User: The target is a DUF4439 domain-containing protein.

Target sequence: MVDPSPTRRTLSRRTLVTGGLAVGAAATVLPGCSVDTPLRRDDSPRPRPLAPDVAVATTALAELRAARRAVAATTRRFPALRAALDPVGSMHRAHEASLVDAVPRGADPSTPVTPYAVPRRRPAALRALQQREQELHERLATLAARAQSGEFARLLASMGAGVQQRLATWPVS

Starting nanobody, numbered sequentially along the chain: QVQLVESGGALVQPGGSLRLSCAASGFTVSRELMRWYRQAPGKEREWVAGMLGSGGFTSYEDSVKGRFTISRDDARNTVYLQMNSLKPEDTAVYYCNVYLSRDYWGQGTQVTVSS

This is the structural model for those sequences.
Amino acid sequence: MVDPSPTRRTLSRRTLVTGGLAVGAAATVLPGCSVDTPLRRDDSPRPRPLAPDVAVATTALAELRAARRAVAATTRRFPALRAALDPVGSMHRAHEASLVDAVPRGADPSTPVTPYAVPRRRPAALRALQQREQELHERLATLAARAQSGEFARLLASMGAGVQQRLATWPVS
Amino acid sequence: QVQLVESGGALVQPGGSLRLSCAASGFTVSRELMRWYRQAPGKEREWVAGMLGSGGFTSYEDSVKGRFTISRDDARNTVYLQMNSLKPEDTAVYYCNVYLSRDYWGQGTQVTVSS
Repeated sequence: MVDPSPTRRTLSRRTLVTGGLAVGAAATVLPGCSVDTPLRRDDSPRPRPLAPDVAVATTALAELRAARRAVAATTRRFPALRAALDPVGSMHRAHEASLVDAVPRGADPSTPVTPYAVPRRRPAALRALQQREQELHERLATLAARAQSGEFARLLASMGAGVQQRLATWPVS
Repeated sequence: QVQLVESGGALVQPGGSLRLSCAASGFTVSRELMRWYRQAPGKEREWVAGMLGSGGFTSYEDSVKGRFTISRDDARNTVYLQMNSLKPEDTAVYYCNVYLSRDYWGQGTQVTVSS
């Protein structure tokens, strides 16, 4: 061992950098607990769910993917709806992106995904999609109430609010 | 500023009931996710129940589901935890929580379930 200093200096830097739940995005157990694995990217703070919150994150991600696929299928069937629906699809993609790192790679989907059947008539397709978005809002709100990490719960709640905002301005008169 | 004050903790016998209160100031409970946690001696703080402000959606930890009920009184800006069928393993200090830009906690209220 030629480097006695690096270990000491490394520990000093980590010690001097105030550890804790709010630092590092994953250190929720640090009041007196062992160290967390370092974040895979230093300045990309994201809430790290507690172990029970992995199931919540997995469920939320599956729901968002199903919603994005339903929007895409409706848009393919009815290209005239693209301008109205693209913002909804973009919102779901952004929400998926904020959750993808919270779900361990190789984790099984915990929620079955039923293929989405687009109604044959455009007005019915738009109303069916609206109803599906209402259900998504309710599921995200329920998941937010269930999340144990406060930071993660607020992320889920903000996603639900975004869905509700789109519902309030849904493109039908 | 932001303040949470819990009350209602007591010594009760197994099978008994208690209602905890969390009086909030500095924010509106009906607009936030309000949560109850508990910490038994020598254990880490654990989540018990949550209530999302918008829509009033609730969720519970499995061991308390069906026995505990979270609710709120918006006029009093107060959140409650009704605890029924109490068991010795429910013995803990109970904390009210809200996450705004960080977690805020009350001082806690002691619940002891013992013969």

Model: All structures and binding effects here are computed estimates that only experiments could confirm.

User: What happens with tyrosine in place of Leu100, in the binder's CDR3?

Model: The substitution is computed to be unfavorable. Neither version has a reliably predicted position on the target, so contacts cannot explain the difference. The starting sequence remains the working design.

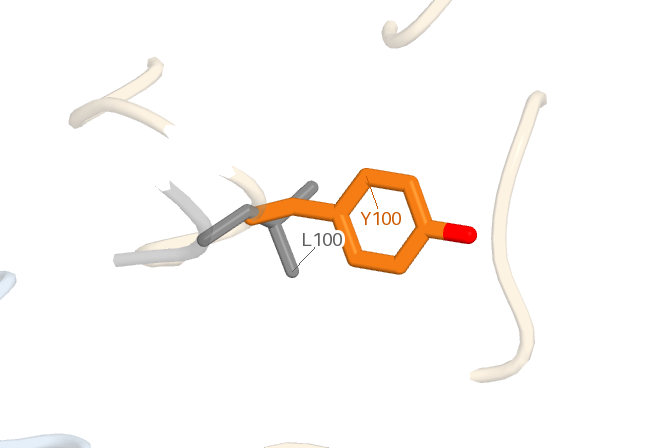
Tyrosine (orange) in place of binder Leu100 (gray), with the old binder laid onto the new pose; target residues, blue in close-ups, are too distant to appear. Dashes in these pictures mark polar contacts in a single prediction; only those that persist from model to model count as bonds in the text.

User: And leucine in place of Met51, in CDR2?

Model: This design is expected to be a stronger binder, and it becomes the working design. The nanobody now has a defined pose, although Leu51 makes no consistent contact with the target. The benefit may be indirect, with the less flexible leucine helping to settle CDR2.

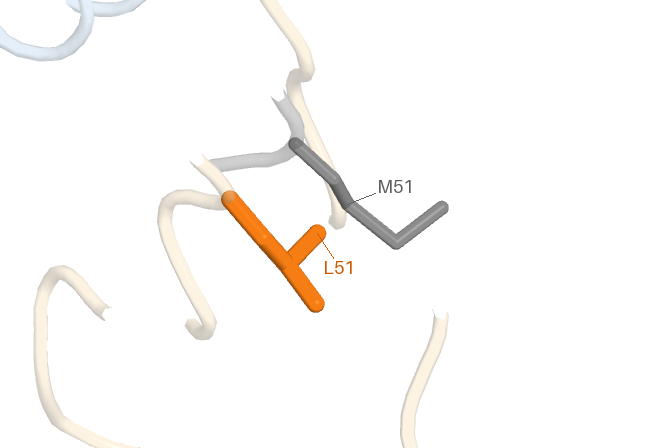
Leucine in place of binder Met51, with no target residue near enough to draw.

User: What about glycine in place of Tyr99, in CDR3?

Model: A much weaker binder is expected, so Tyr99 stays. The tyrosine lies against the target's Gly150, Glu151 and Arg154 and makes a backbone hydrogen bond to Arg154. With glycine, the binding position becomes uncertain, plausibly because the ring's packing surface is gone and the loop is more flexible.

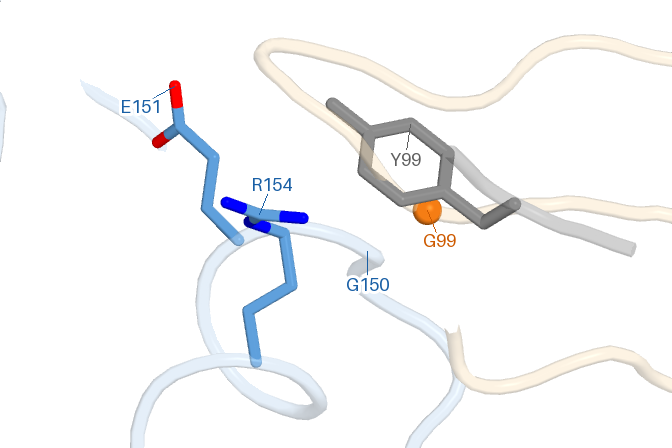
Glycine in place of binder Tyr99, beside target Gly150, Glu151 and Arg154.

User: How does phenylalanine in place of Leu33, in CDR1, fare?

Model: It is computed to be strongly unfavorable and is not kept. Leu33 rests on the target's Ala145 and Ala153, whereas the phenylalanine design has no dependable pose. These alanines offer a nonpolar surface, but a rigid aromatic ring may be too bulky to fit against it here.

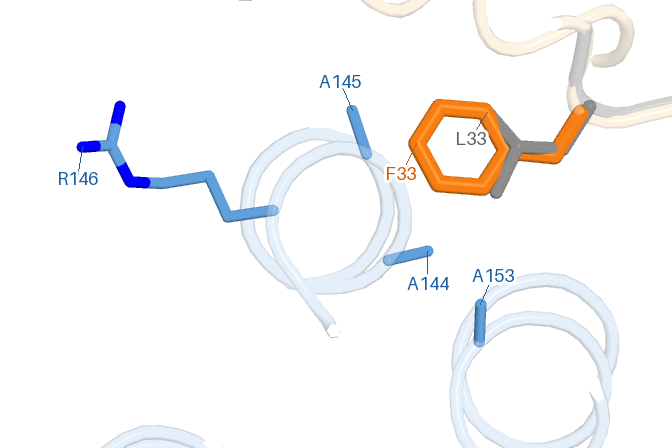
Phenylalanine in place of binder Leu33, overlaid on the earlier pose near target Ala144, Ala145, Arg146 and Ala153.

User: And isoleucine in place of Leu33?

Model: This design is expected to be a much stronger binder, and Ile33 joins the working design. Where leucine touches the target's Ala145 and Ala153, isoleucine keeps only Ala153. However, the pose shifts, and binder Tyr60 gains a backbone hydrogen bond to target Arg146. Isoleucine is the same size as leucine but branches nearer the backbone, a shape that may let the whole nanobody seat better.

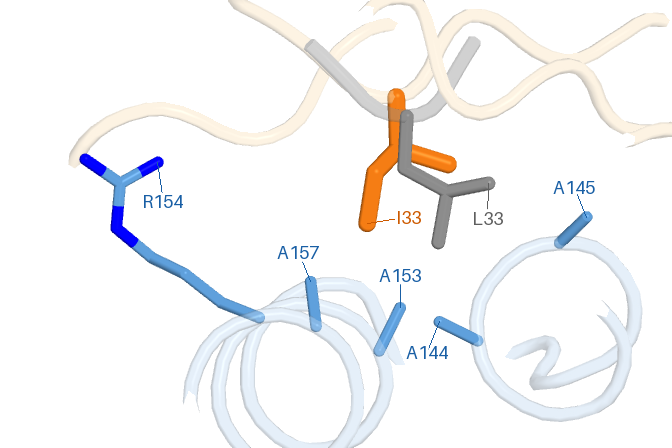
Isoleucine in place of binder Leu33, with target Ala144, Ala145, Ala153, Arg154 and Ala157.

User: What does asparagine in place of Tyr99 do?

Model: The change is computed to be highly unfavorable, and the working design keeps tyrosine. Tyr99 sits against the target's Gly150 and Glu151 in the current pose, and with asparagine no clear placement emerges. A short polar amide probably cannot cover the surface that glycine leaves exposed as a broad ring can.

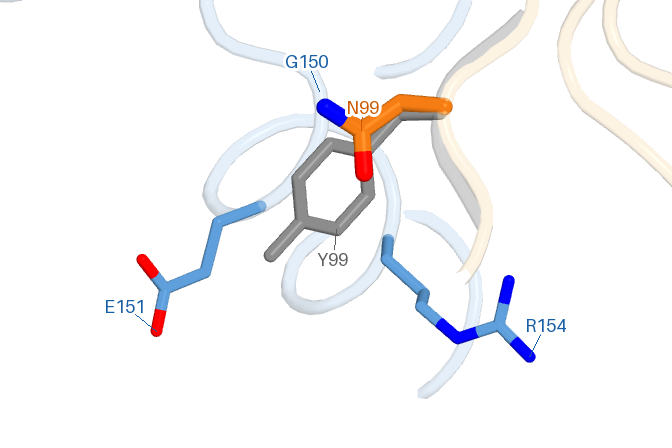
Asparagine in place of binder Tyr99, overlaid on the earlier pose by target Gly150, Glu151 and Arg154.

User: What about methionine in place of Gly50, in CDR2?

Model: That is expected to give a far weaker binder, so Gly50 is retained. The glycine only grazes target Ala145, and the methionine design cannot be placed reliably. Having no side chain may be what lets this part of the binder approach the target helix.

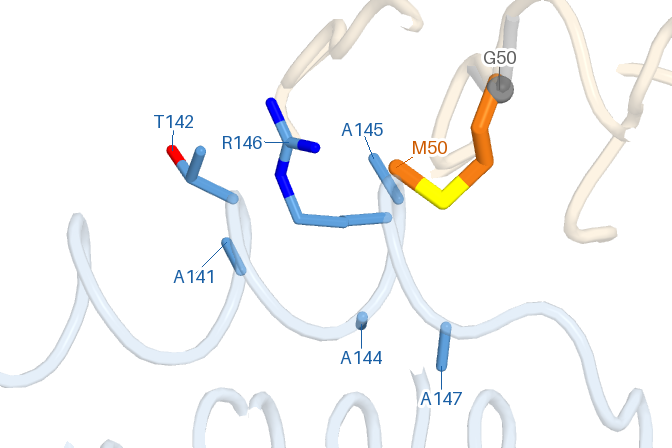
Methionine in place of binder Gly50, overlaid on the earlier pose near target Ala141, Thr142 and Ala144 through Ala147.

User: And lysine in place of Arg35, in CDR1?

Model: The substitution is computed to be favorable and is carried into the working design. Both side chains donate hydrogen bonds to the backbone of Ala147 and Gln148 in a target loop, so the contacts alone do not explain the gain. Lysine keeps the positive charge, and its smaller tip may fit more easily against those carbonyl oxygens.

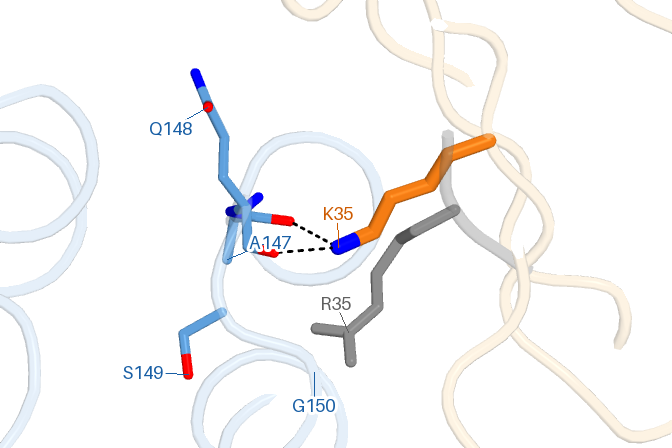
Lysine in place of binder Arg35, beside target Ala147, Gln148, Ser149 and Gly150.

User: How about leucine in place of Tyr99?

Model: The result is expected to be a much weaker binder, and Tyr99 stays. Leucine preserves the contacts with target Gly150 and Glu151 and the backbone hydrogen bond to Arg154, but it loses tyrosine's packing against Arg154, and the pose moves. Together with the glycine and asparagine designs, this suggests that the site prefers a large, flat ring and that hydrophobicity alone is not enough.

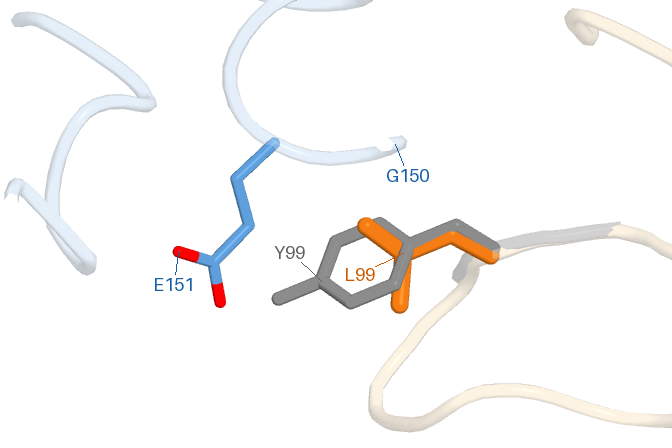
Leucine in place of binder Tyr99, with the old binder laid onto the new pose by target Gly150 and Glu151.

User: What comes of leucine in place of Gly50?

Model: It is computed to be very unfavorable, leaving the working design unchanged. Glycine's light touch on target Ala145 gives way to an unresolved binding position. Flexible methionine and branched leucine fare alike, which points to a lack of room, though smaller side chains are untested.

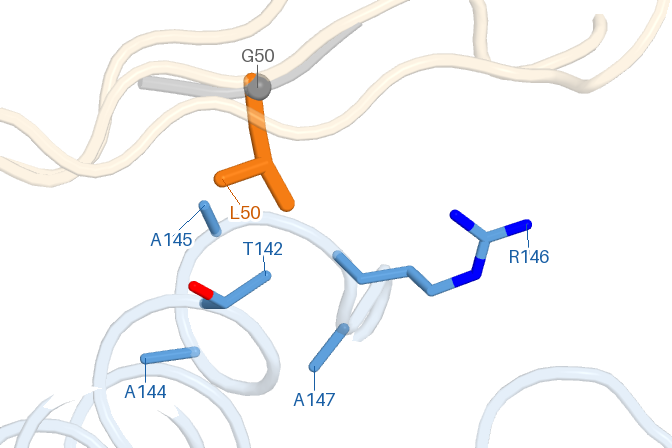
Leucine in place of binder Gly50, overlaid on the earlier pose near target Thr142 and Ala144 through Ala147.

User: And leucine in place of Phe57, in CDR2?

Model: A far weaker binder is expected, so Phe57 remains. Phenylalanine spans the target's Glu138 and Ala141, about a helical turn apart, while leucine reaches only Ala141. The ring probably covers the nonpolar stem of the glutamate, which the shorter side chain leaves bare.

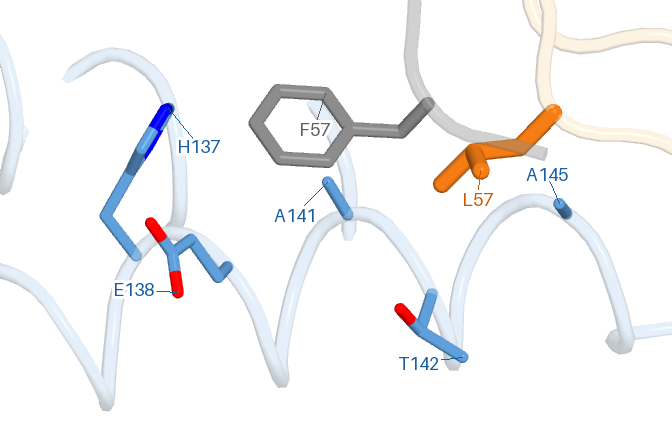
Leucine in place of binder Phe57, with target His137, Glu138, Ala141, Thr142 and Ala145.

User: What is the effect of tyrosine in place of Leu52, also in CDR2?

Model: This substitution is computed to be unfavorable and is not adopted. Leu52 meets target Ala141. Tyrosine keeps that contact and adds Ala145 and Ala157, while binder Ile33 picks up target Ala144. The wider contact does not account for the outcome, but crowding, or burying a hydroxyl among alanines, might cost more than it returns.

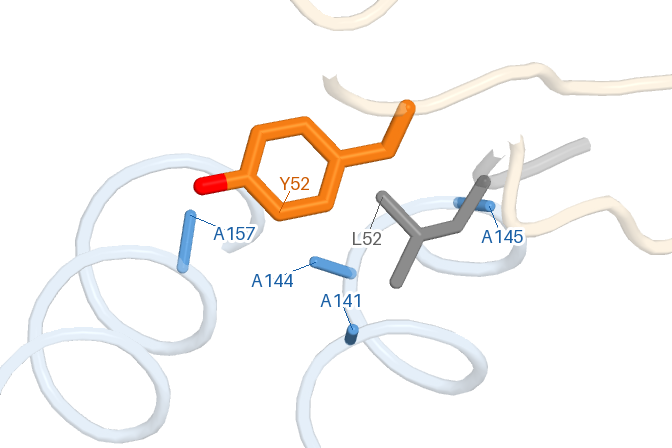
Tyrosine in place of binder Leu52, among target Ala141, Ala144, Ala145 and Ala157.

User: What about glutamine in place of Leu100?

Model: The change is computed to be roughly neutral, and the working design keeps Leu100. Leucine merely brushes target Arg154, and glutamine has no lasting contact, so little seems to be at stake. The position appears peripheral, although the earlier tyrosine design suggests that not every side chain suits it.

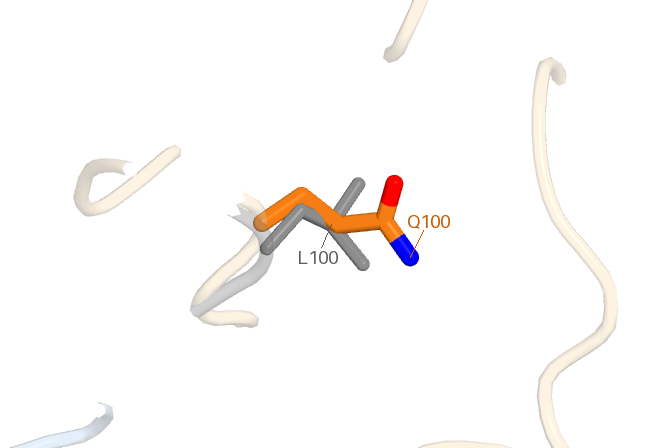
Glutamine in place of binder Leu100, with the old binder laid onto the new pose and no target residue close enough to show.

User: How does phenylalanine in place of Lys35 turn out?

Model: It is expected to make a much weaker binder, so Lys35 is kept. Lysine hydrogen-bonds to the target backbone at Ala147 and Gln148, while the phenylalanine design lacks a trustworthy pose. Unlike lysine or arginine, the ring has no donor to offer, and it may bury those carbonyls without a partner.

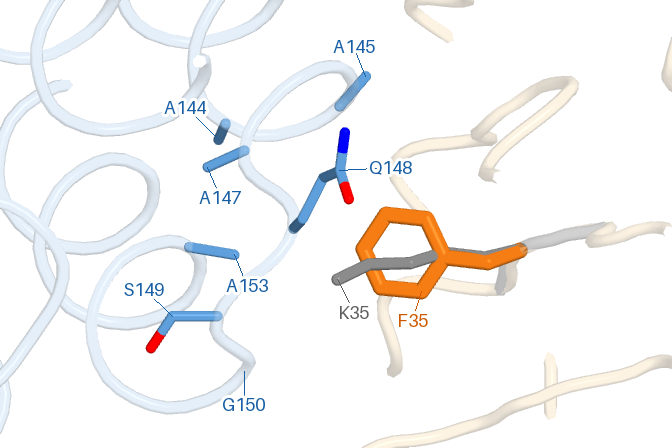
Phenylalanine in place of binder Lys35, overlaid on the earlier pose near target Ala147 through Gly150 and neighboring alanines.

User: And isoleucine in place of Leu52?

Model: That is computed to be strongly unfavorable, and Leu52 stays. The residue's contact moves from target Ala141 to Ala145 as the pose shifts. Branching near the backbone may push the nanobody into a poorer seat. The same exchange is favorable at binder position 33, so its value seems to depend on local shape.

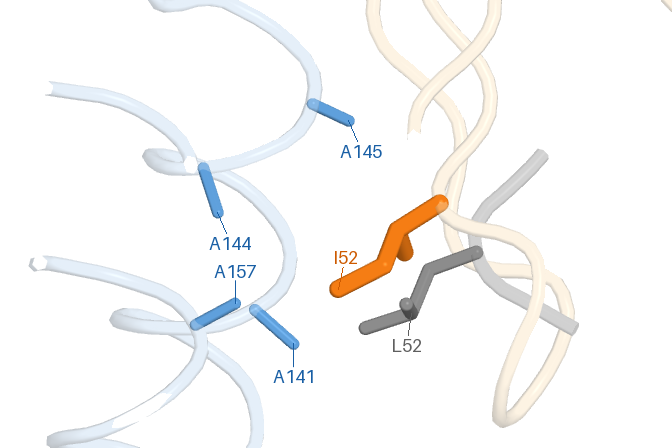
Isoleucine in place of binder Leu52, with target Ala141, Ala144, Ala145 and Ala157.

User: Which design comes out best overall?

Model: The one with leucine in place of Met51, isoleucine in place of Leu33 and lysine in place of Arg35. It is expected to be a much stronger binder than the starting nanobody, and its interface is predicted with confidence.

Final sequence: QVQLVESGGALVQPGGSLRLSCAASGFTVSREIMKWYRQAPGKEREWVAGLLGSGGFTSYEDSVKGRFTISRDDARNTVYLQMNSLKPEDTAVYYCNVYLSRDYWGQGTQVTVSS

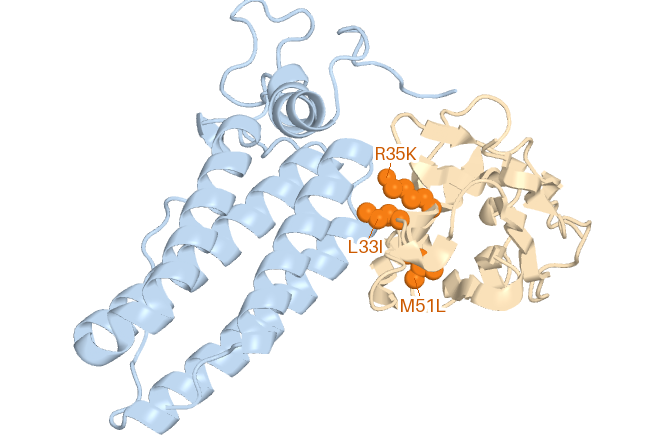
The final complex, with the target pale blue, the binder pale orange, and binder Ile33, Lys35 and Leu51 as orange spheres.

User: What does this target want from a binder?

Model: The predictions favor closely fitted nonpolar side chains over the target's alanine-rich helices: binder Ile33 on Ala153 and binder Leu52 on Ala141. They favor aromatic rings at binder positions 57 and 99, with phenylalanine across target Glu138 and Ala141, and tyrosine against target Gly150, Glu151 and Arg154. Binder position 35 is best served by a hydrogen-bond donor for the target loop's backbone, lysine more than arginine. In CDR2, Gly50 appears to leave needed room, and Leu51 seems to help indirectly.

Polar contacts complete the modelled interface, though no substitution tests them. Binder Glu32 forms a salt bridge with target Arg154. Target Arg146 takes a salt bridge from binder Asp62 and hydrogen bonds from Ser59 and the Tyr60 backbone, while binder Trp47 lies against it and target Gln148. Binder Asp103 sits near target Asp3, a possible repulsion that is also untested.

On the binder, the predictions argue against bulky residues at 50, phenylalanine at 33 or 35, tyrosine or isoleucine at 52, tyrosine at 100, and losing the ring at 57 or 99. Overall, they favor a matching side-chain shape over simply touching more of the target.